Researcher: The target is a serine-threonine/tyrosine-protein kinase catalytic domain-containing protein from Brassicaceae.

Target sequence: MGWMGWWRKKNTEEADVKKRLVQANGEVVLEKLIEYCNGKSNLIKTFSASQILRATDNFSHNNSLILHATGSYQCYKGMLEDRPVLVKKWVIKYSPCSGKTCRDIAISSMVSGHKNFLKLLGCCLEFPNPVIVYEYAQSIMCREKSKYWL

Starting minibinder: MSDEEDLKELIKEAKKLVKEAKKDGKTMAELIEEIMKKAKPELAKAAIAVIVFNDFDDFPDDEELEEAILMMKV

Here is the predicted structure of the unmutated complex.
Amino acid sequence: MGWMGWWRKKNTEEADVKKRLVQANGEVVLEKLIEYCNGKSNLIKTFSASQILRATDNFSHNNSLILHATGSYQCYKGMLEDRPVLVKKWVIKYSPCSGKTCRDIAISSMVSGHKNFLKLLGCCLEFPNPVIVYEYAQSIMCREKSKYWL
Amino acid sequence: MSDEEDLKELIKEAKKLVKEAKKDGKTMAELIEEIMKKAKPELAKAAIAVIVFNDFDDFPDDEELEEAILMMKV
Repeated sequence: MGWMGWWRKKNTEEADVKKRLVQANGEVVLEKLIEYCNGKSNLIKTFSASQILRATDNFSHNNSLILHATGSYQCYKGMLEDRPVLVKKWVIKYSPCSGKTCRDIAISSMVSGHKNFLKLLGCCLEFPNPVIVYEYAQSIMCREKSKYWL
Repeated sequence: MSDEEDLKELIKEAKKLVKEAKKDGKTMAELIEEIMKKAKPELAKAAIAVIVFNDFDDFPDDEELEEAILMMKV
């Protein structure tokens, strides 16, 4: 087998792994939509991993929102489709926890639109643990500017 | 008393609400619909946070719930 055949096989294998990952994550999200929302939630937009990485500068510390010393998830500010966004990434504290992330996605879609909850813009299923994308809300900006609560 | 004490009492109330609904045989979908229709905003945020964090065997510690509720606050 020449290097060209090996390279083509390797790229096909990587694409197949990504496709299976997205399918597995999508199936879990669907299960949670049935369990928590009776399938009544709106369609959930998906973003690519490349979009998320560009929006957060590869989850850089400079984009990180530091809220307190501990947490089950990390939030990042960023720009996506020319708008400010909040990207929520659950920490694999109890690995693996894609079920918890997908539950959060499903419930976020159900409560999106209520004035006291963040508006869900979508998710990204191209990571082993999906990430969640919300509108960058004014309440988050107020908390970021004021440290009195923290 | 203090904001921290108020938040802890809110979390306790939210945990009780979720636990009682499970005991009564409500689905989580039914519970979420009731919360969003009837609960006051503070309790709604806390109860939704409890449901998101809730694994059947463990609730997260209160510090993690406090963080989640603060992230939801308007």

Modeller: All the structures and binding effects here come from computation rather than measurement.

Researcher: Does binding survive the binder edit Glu67Asp intact?

Modeller: Yes, and it is predicted to improve. In the binder's fourth helix, Glu67 rests against the target's His68 and Thr70. Aspartate keeps the charge on a shorter side chain and only brushes the target's Leu67, His68, Ala69 and Tyr73. These light contacts don't explain the gain, but the candidate becomes the baseline.

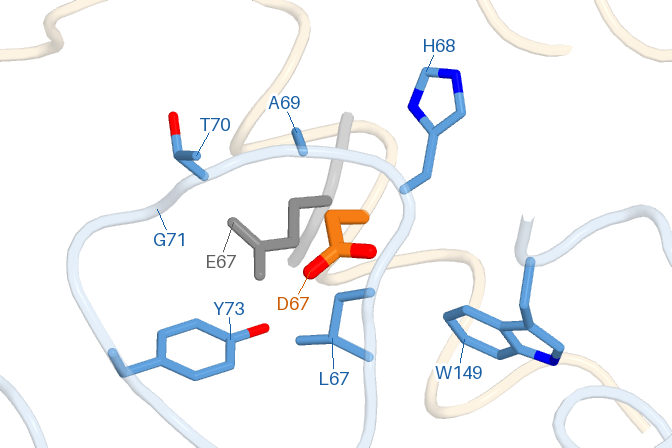
Glu67Asp, with the old side chain gray, the new one orange and target residues, including Leu67, His68, Ala69 and Tyr73, blue. Here and below, any dashes link polar atoms that lie close in one sampled model; some don't hold up in repeat predictions, and the text doesn't count them.

Researcher: What happens to binding if we go with Val52Ile and Phe53Glu in the third helix?

Modeller: Very little, according to the prediction. Ile52 keeps valine's backbone hydrogen bond to the target's Arg103 and its contacts with Asp104 and Ile107, but loses Trp90. Glu53 still meets the target's Trp90, without phenylalanine's contact with Tyr73. The aromatic ring seems dispensable, though the edits could offset each other. The baseline stays.

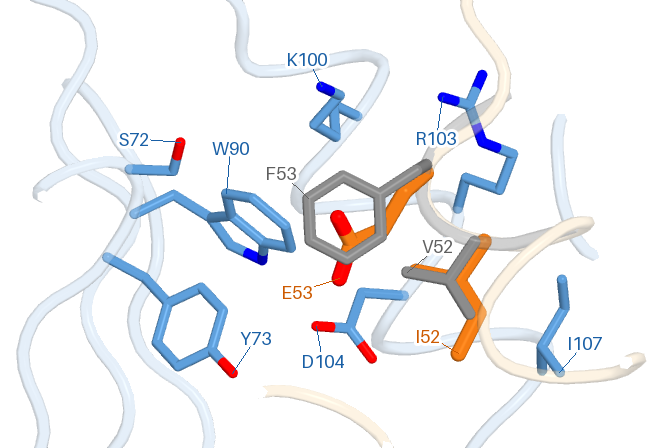
Val52Ile and Phe53Glu near the target's Tyr73, Trp90, Arg103, Asp104 and Ile107.

Researcher: Is binding lost with Asp67Ile?

Modeller: Predicted binding declines, so we keep aspartate. Of its light contacts, isoleucine retains only the target's Leu67, and the binder's Leu70 loses a backbone hydrogen bond to the target's Arg143. With glutamate also behind aspartate, this position appears to suit a short, polar side chain.

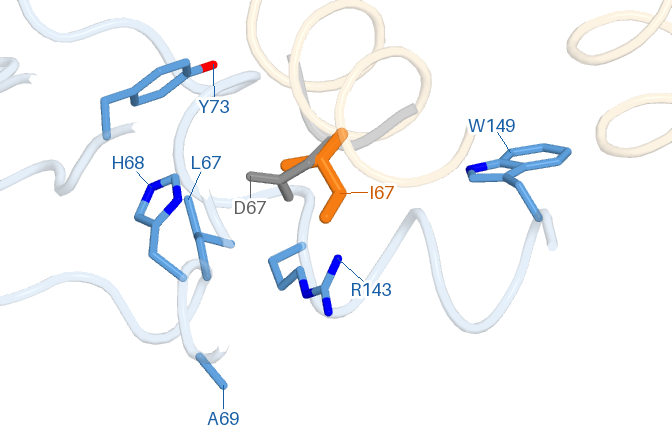
Asp67Ile beside the target's Leu67, His68, Ala69 and Tyr73.

Researcher: Choose one label for Glu4Ala with Leu70Ile: beneficial, detrimental, or neutral.

Modeller: Detrimental in the model, so neither is kept. Position 4, in the first helix, has no lasting target contact with either residue. In the fourth helix, Ile70 still leans on the target's Arg143 but lacks leucine's backbone hydrogen bond to it. The binder's Met71 also trades the target's Ile140 for Tyr73. Branching near the backbone may disturb this helix, though the pair doesn't isolate that effect.

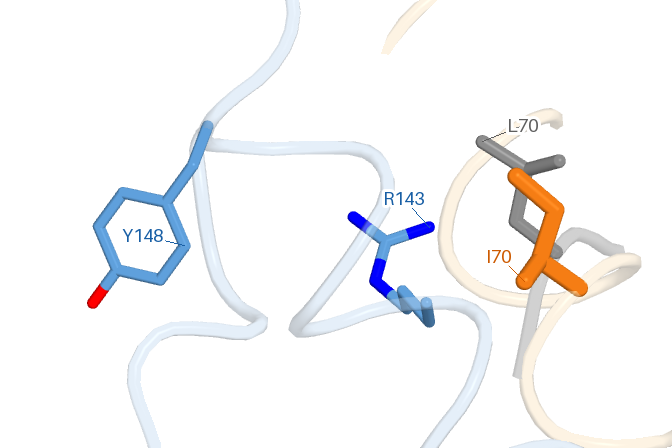
Leu70Ile near the target's Arg143 and Tyr148.

Researcher: Does binding hold up under Phe53Glu and Asn54Ser?

Modeller: Yes, it is expected to strengthen. Glu53 gives up the target's Tyr73, keeps Trp90 and adds a backbone hydrogen bond to Lys100. In the following loop, Asn54 only grazes the target's Arg103, whereas Ser54 makes a backbone hydrogen bond to it, as the binder's Ile51 now does too. The turn may fit these basic residues better, but neither edit can take the credit alone. Both enter the baseline.

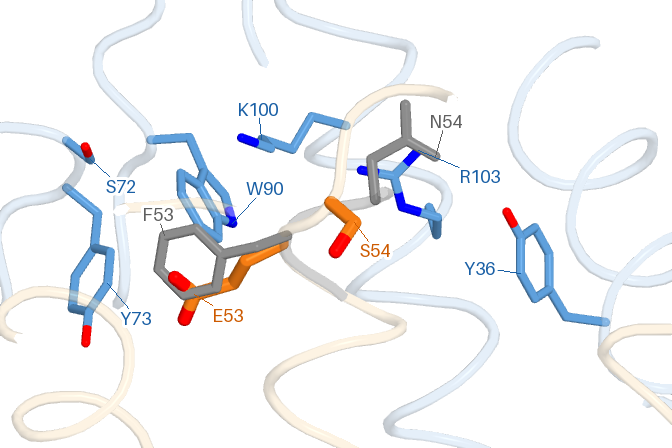
Phe53Glu and Asn54Ser with the target's Tyr73, Trp90, Lys100 and Arg103.

Researcher: What do Val52Gln and Met72Asn do to binding?

Modeller: It gets much weaker in the prediction, and the binder shifts position. Gln52 hydrogen-bonds to the target's Asp104 and still touches Ile107, but loses valine's backbone bond to Arg103. In the binder's tail, Met72 lies against the target's Phe117 and makes a backbone bond to Ser139; Asn72 merely skims Arg143. The shifted pose also brings like charges together, including the binder's Lys45 and the target's Arg143. Either polar replacement could be removing a hydrophobic anchor. Both are dropped.

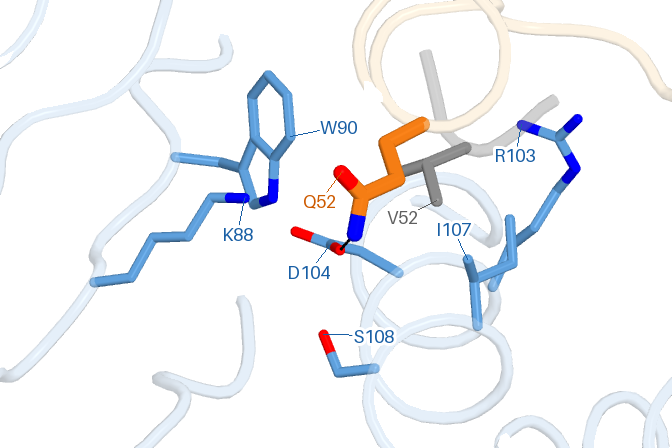
Val52Gln among the target's Trp90, Arg103, Asp104 and Ile107.

Researcher: Do we lose binding with Val74Tyr?

Modeller: Yes, predicted binding falls sharply. Val74, the binder's last residue, makes a backbone hydrogen bond to the target's Asn116. Tyrosine loses it and sits only loosely by the target's Asn116, Ser139 and Arg143. The large ring may keep the tail from settling, and new polar contacts elsewhere don't compensate. Valine stays.

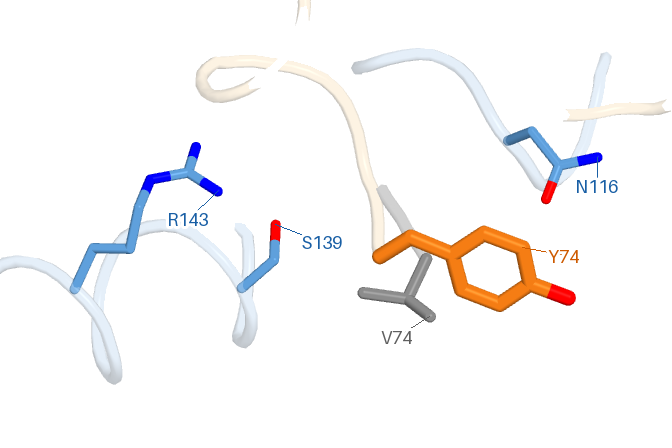
Val74Tyr near the target's Asn116, Ser139 and Arg143.

Researcher: Which label fits Glu53Leu: beneficial, detrimental, or neutral?

Modeller: Neutral, as modelled. Leucine keeps the contact with the target's Trp90 and the backbone bond to Lys100, and adds Tyr73. The negative charge therefore seems unnecessary, and the extra hydrophobic contact brings no clear benefit. The baseline retains Glu53.

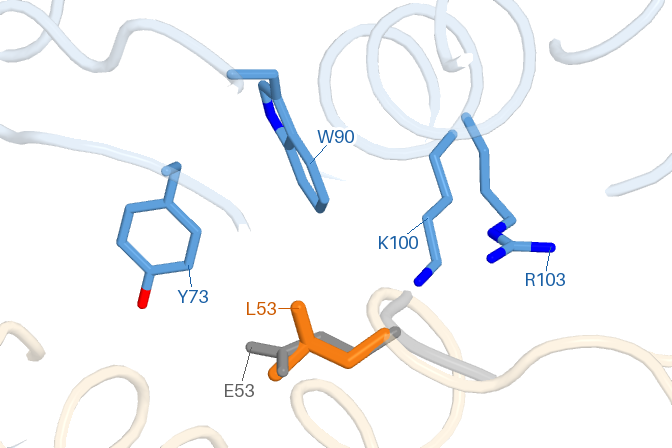
Glu53Leu beside the target's Tyr73, Trp90 and Lys100.

Researcher: Does binding survive Met36Arg with Ile51Leu?

Modeller: No, it is predicted to weaken greatly, and the binder can't be placed reliably. In the baseline's second helix, Met36 nestles against the target's Val111, His114 and Phe117. Ile51, in the third, meets the target's Tyr36 and makes a backbone bond to Arg103. Putting a charge into methionine's largely hydrophobic site is a plausible cause, but there are no dependable new contacts to check, and leucine may contribute. Neither is kept.

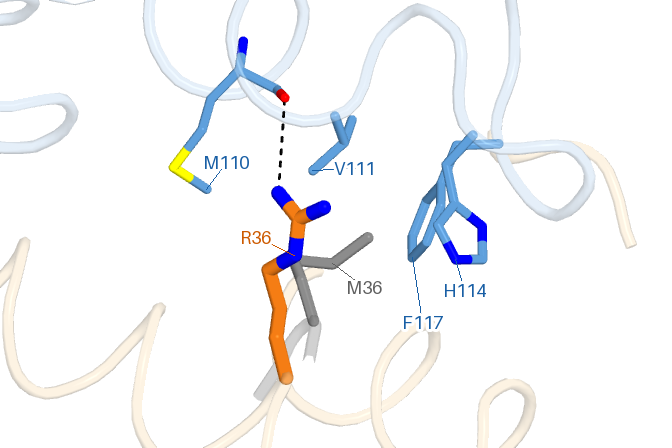
Met36Arg with the target's Met110, Val111, His114 and Phe117.

Researcher: What happens to binding if we go with Val74Pro?

Modeller: The computed binding improves. Proline keeps valine's backbone hydrogen bond to the target's Asn116, and its compact ring may steady the tail in that arrangement. The binder's Glu33 also forms a salt bridge with the target's Lys40, but it does so with Tyr74 too, so that alone can't explain the gain. This candidate is the new baseline.

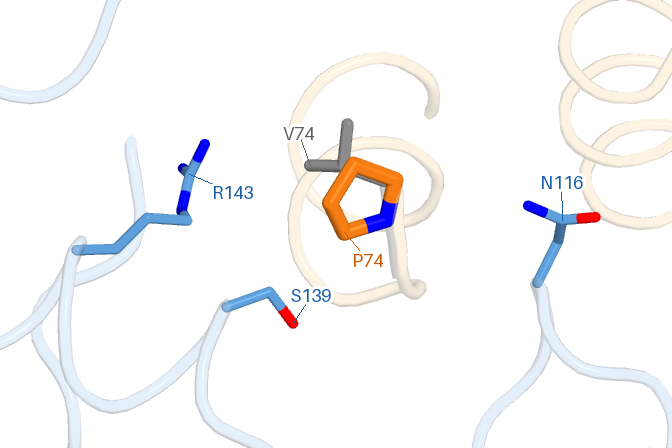
Val74Pro near the target's Asn116, Ser139 and Arg143.

Researcher: Is binding lost with Glu64Gln and Ala68Val, both in the fourth helix?

Modeller: It declines in the prediction. Glu64 fits against the target's Gly71, Ser72 and Tyr73, hydrogen-bonding to both the side chain and backbone of Ser72. Gln64 keeps only the side-chain bond. Val68 meets the target's Tyr73 more firmly than alanine does. Glutamate may hold that loop better, or valine may crowd it; the pair can't tell us which. The baseline stands.

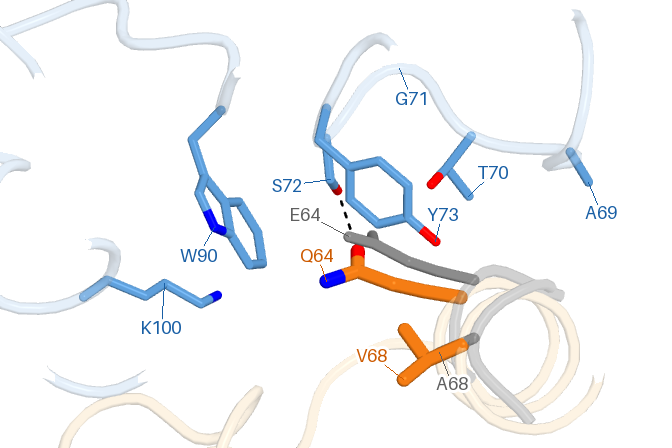
Glu64Gln and Ala68Val beside the target's Gly71, Ser72 and Tyr73.

Researcher: Would you call Leu70Gln beneficial, detrimental, or neutral?

Modeller: Detrimental to predicted binding. Leucine lies along the target's Arg143, whereas glutamine leaves it and just grazes Trp149. The binder's Glu64 also loses its bond to the backbone of the target's Ser72. Leucine's nonpolar shape probably suits arginine's long carbon chain, so we keep it.

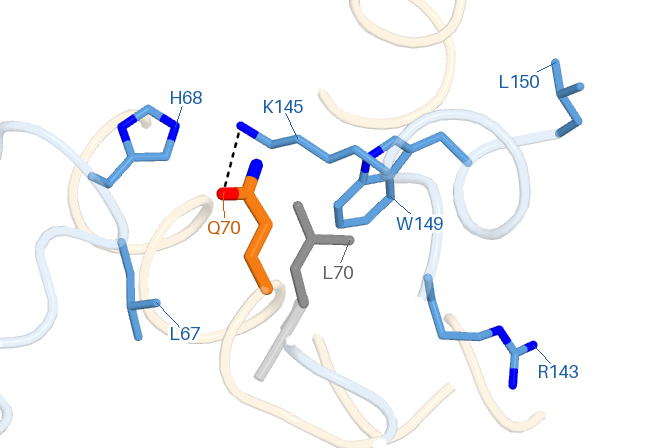
Leu70Gln near the target's Arg143 and Trp149.

Researcher: Does binding come through Ile32Ala intact?

Modeller: No, the model has it far weaker. From the second helix, Ile32 spans the target's Tyr36, Ile107 and Met110, while alanine reaches only Met110. The binder's Asp55 also loses its salt bridge to the target's Arg103. A methyl group is probably too small to fill this hydrophobic patch. Isoleucine stays.

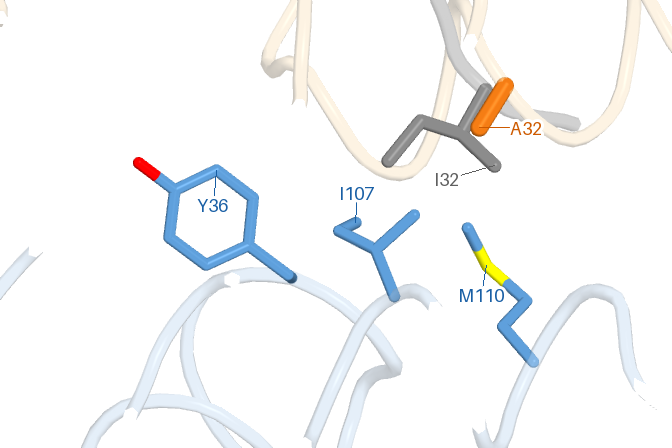
Ile32Ala with the target's Tyr36, Ile107 and Met110.

Researcher: How does binding respond to Glu4Ile?

Modeller: It is expected to stay about the same. Neither residue makes a persistent target contact from the first helix. That tolerance hints that Leu70Ile is the costly half of the earlier pair, although alanine at position 4 isn't tested alone. The baseline is unchanged.

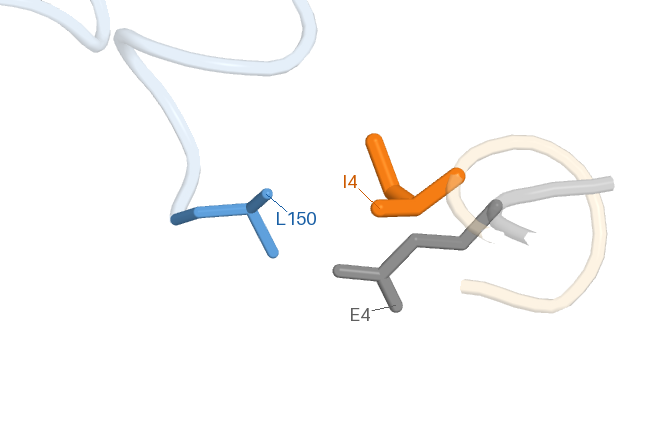
Glu4Ile with the target's Leu150.

Researcher: Is binding lost with Glu66Leu?

Modeller: No, it is predicted to be preserved. In the fourth helix, leucine settles against the target's His68, which glutamate only brushes, and the binder's Asp67 gains a hydrogen bond to that histidine. Meanwhile, the binder's Glu64 and Met71 lose contact with the target's Gly71 and Leu67, respectively. These changes may cancel out, and Glu66 stays.

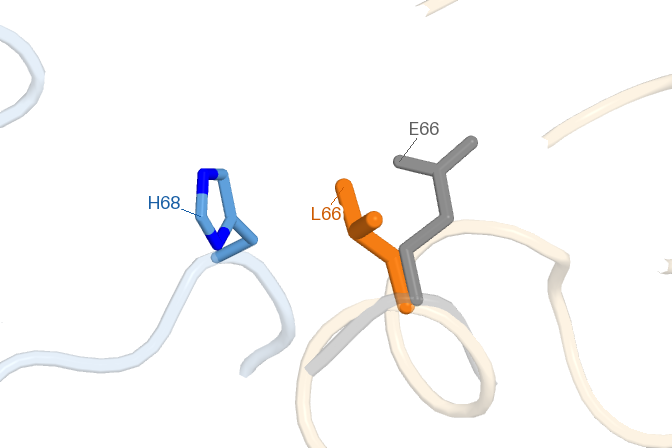
Glu66Leu beside the target's His68.

Researcher: Choose one label for Pro41Lys: beneficial, detrimental, or neutral.

Modeller: Strongly detrimental in the prediction. Both residues touch the target's Asn116, so the local contact doesn't explain it. Farther away, the binder's Glu64 loses contacts with the target's Gly71 and Ser72, including the backbone hydrogen bond. Proline may shape the start of the third helix and so help position the rest of the binder. We keep it.

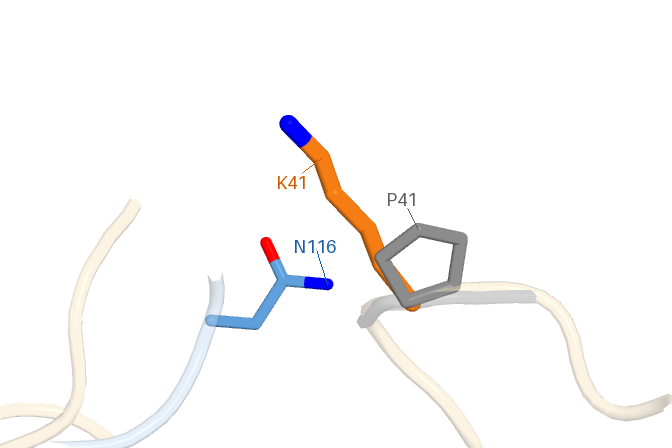
Pro41Lys beside the target's Asn116.

Researcher: Does binding survive Glu63Leu intact?

Modeller: No, predicted binding is much weaker. Glu63, in the fourth helix, rests against the target's His68 and Ala69, while leucine finds no stable contact. The binder's neighbouring Glu64 again loses contacts with the target's Gly71 and Ser72. Glutamate may help seat this helix along the loop, so the edit is dropped.

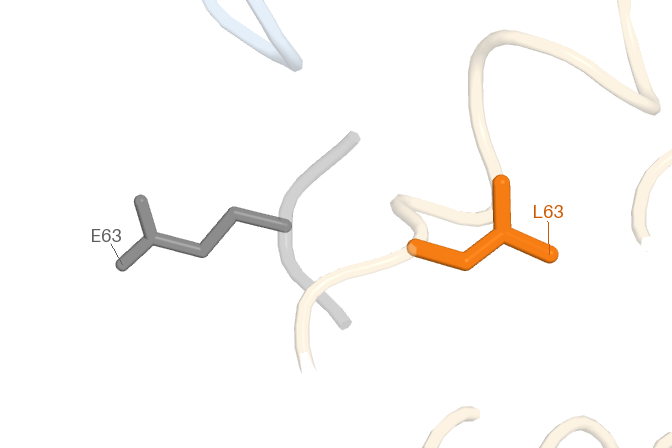
Glu63Leu, with the old binder laid onto the new pose and no target residue close enough to be drawn.

Researcher: Which design comes out best overall?

Modeller: The one carrying Phe53Glu, Asn54Ser, Glu67Asp and Val74Pro. It is predicted to bind far better than the starting design, with a confidently modelled interface.

Final sequence: MSDEEDLKELIKEAKKLVKEAKKDGKTMAELIEEIMKKAKPELAKAAIAVIVESDFDDFPDDEELEDAILMMKP

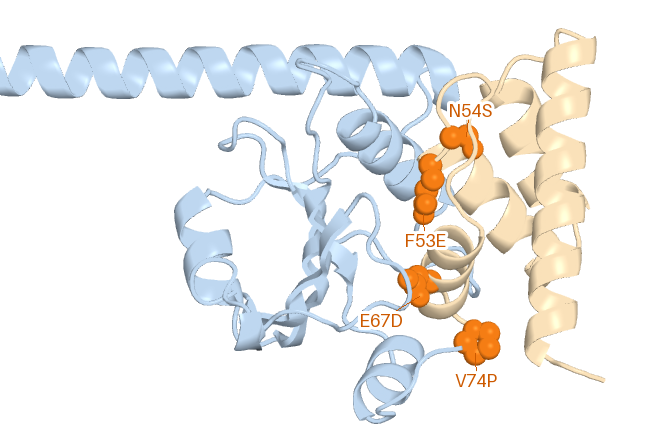
The whole final complex, with the target pale blue, the binder pale orange and side chains that differ from the start as orange spheres.

Researcher: What does this target want from a binder?

Modeller: The predictions favor substantial hydrophobic side chains over the target's Tyr36, Ile107, Met110, Val111 and Phe117. The binder's Ile32 has the clearest support. Its Met36, Ile51, Val52 and Met72 also cover this surface, though they are only edited in pairs.

Binder residues 52 to 54 offer backbone hydrogen bonds to the target's Lys100 and Arg103, and the binder's Asp55 adds salt bridges. Glutamate or leucine serves at position 53, alongside Ser54.

Along the target's loop from Leu67 to Tyr73, the predictions favor the binder's acidic Glu63, Glu64 and short Asp67, which in the final model bonds to the backbone of the target's His68 and Ala69 and pairs with Arg143. They also favor the binder's Leu70 against that arginine, and prolines at 41 and 74 by the target's Asn116.

They argue against shrinking binder position 32, putting hydrophobic residues at 63 or 67, making 70 polar, placing lysine at 41 or a bulky aromatic at 74, and probably against polar or charged replacements in the hydrophobic patch. Positions 4 and 66 accept the hydrophobic residues tried, with no predicted gain.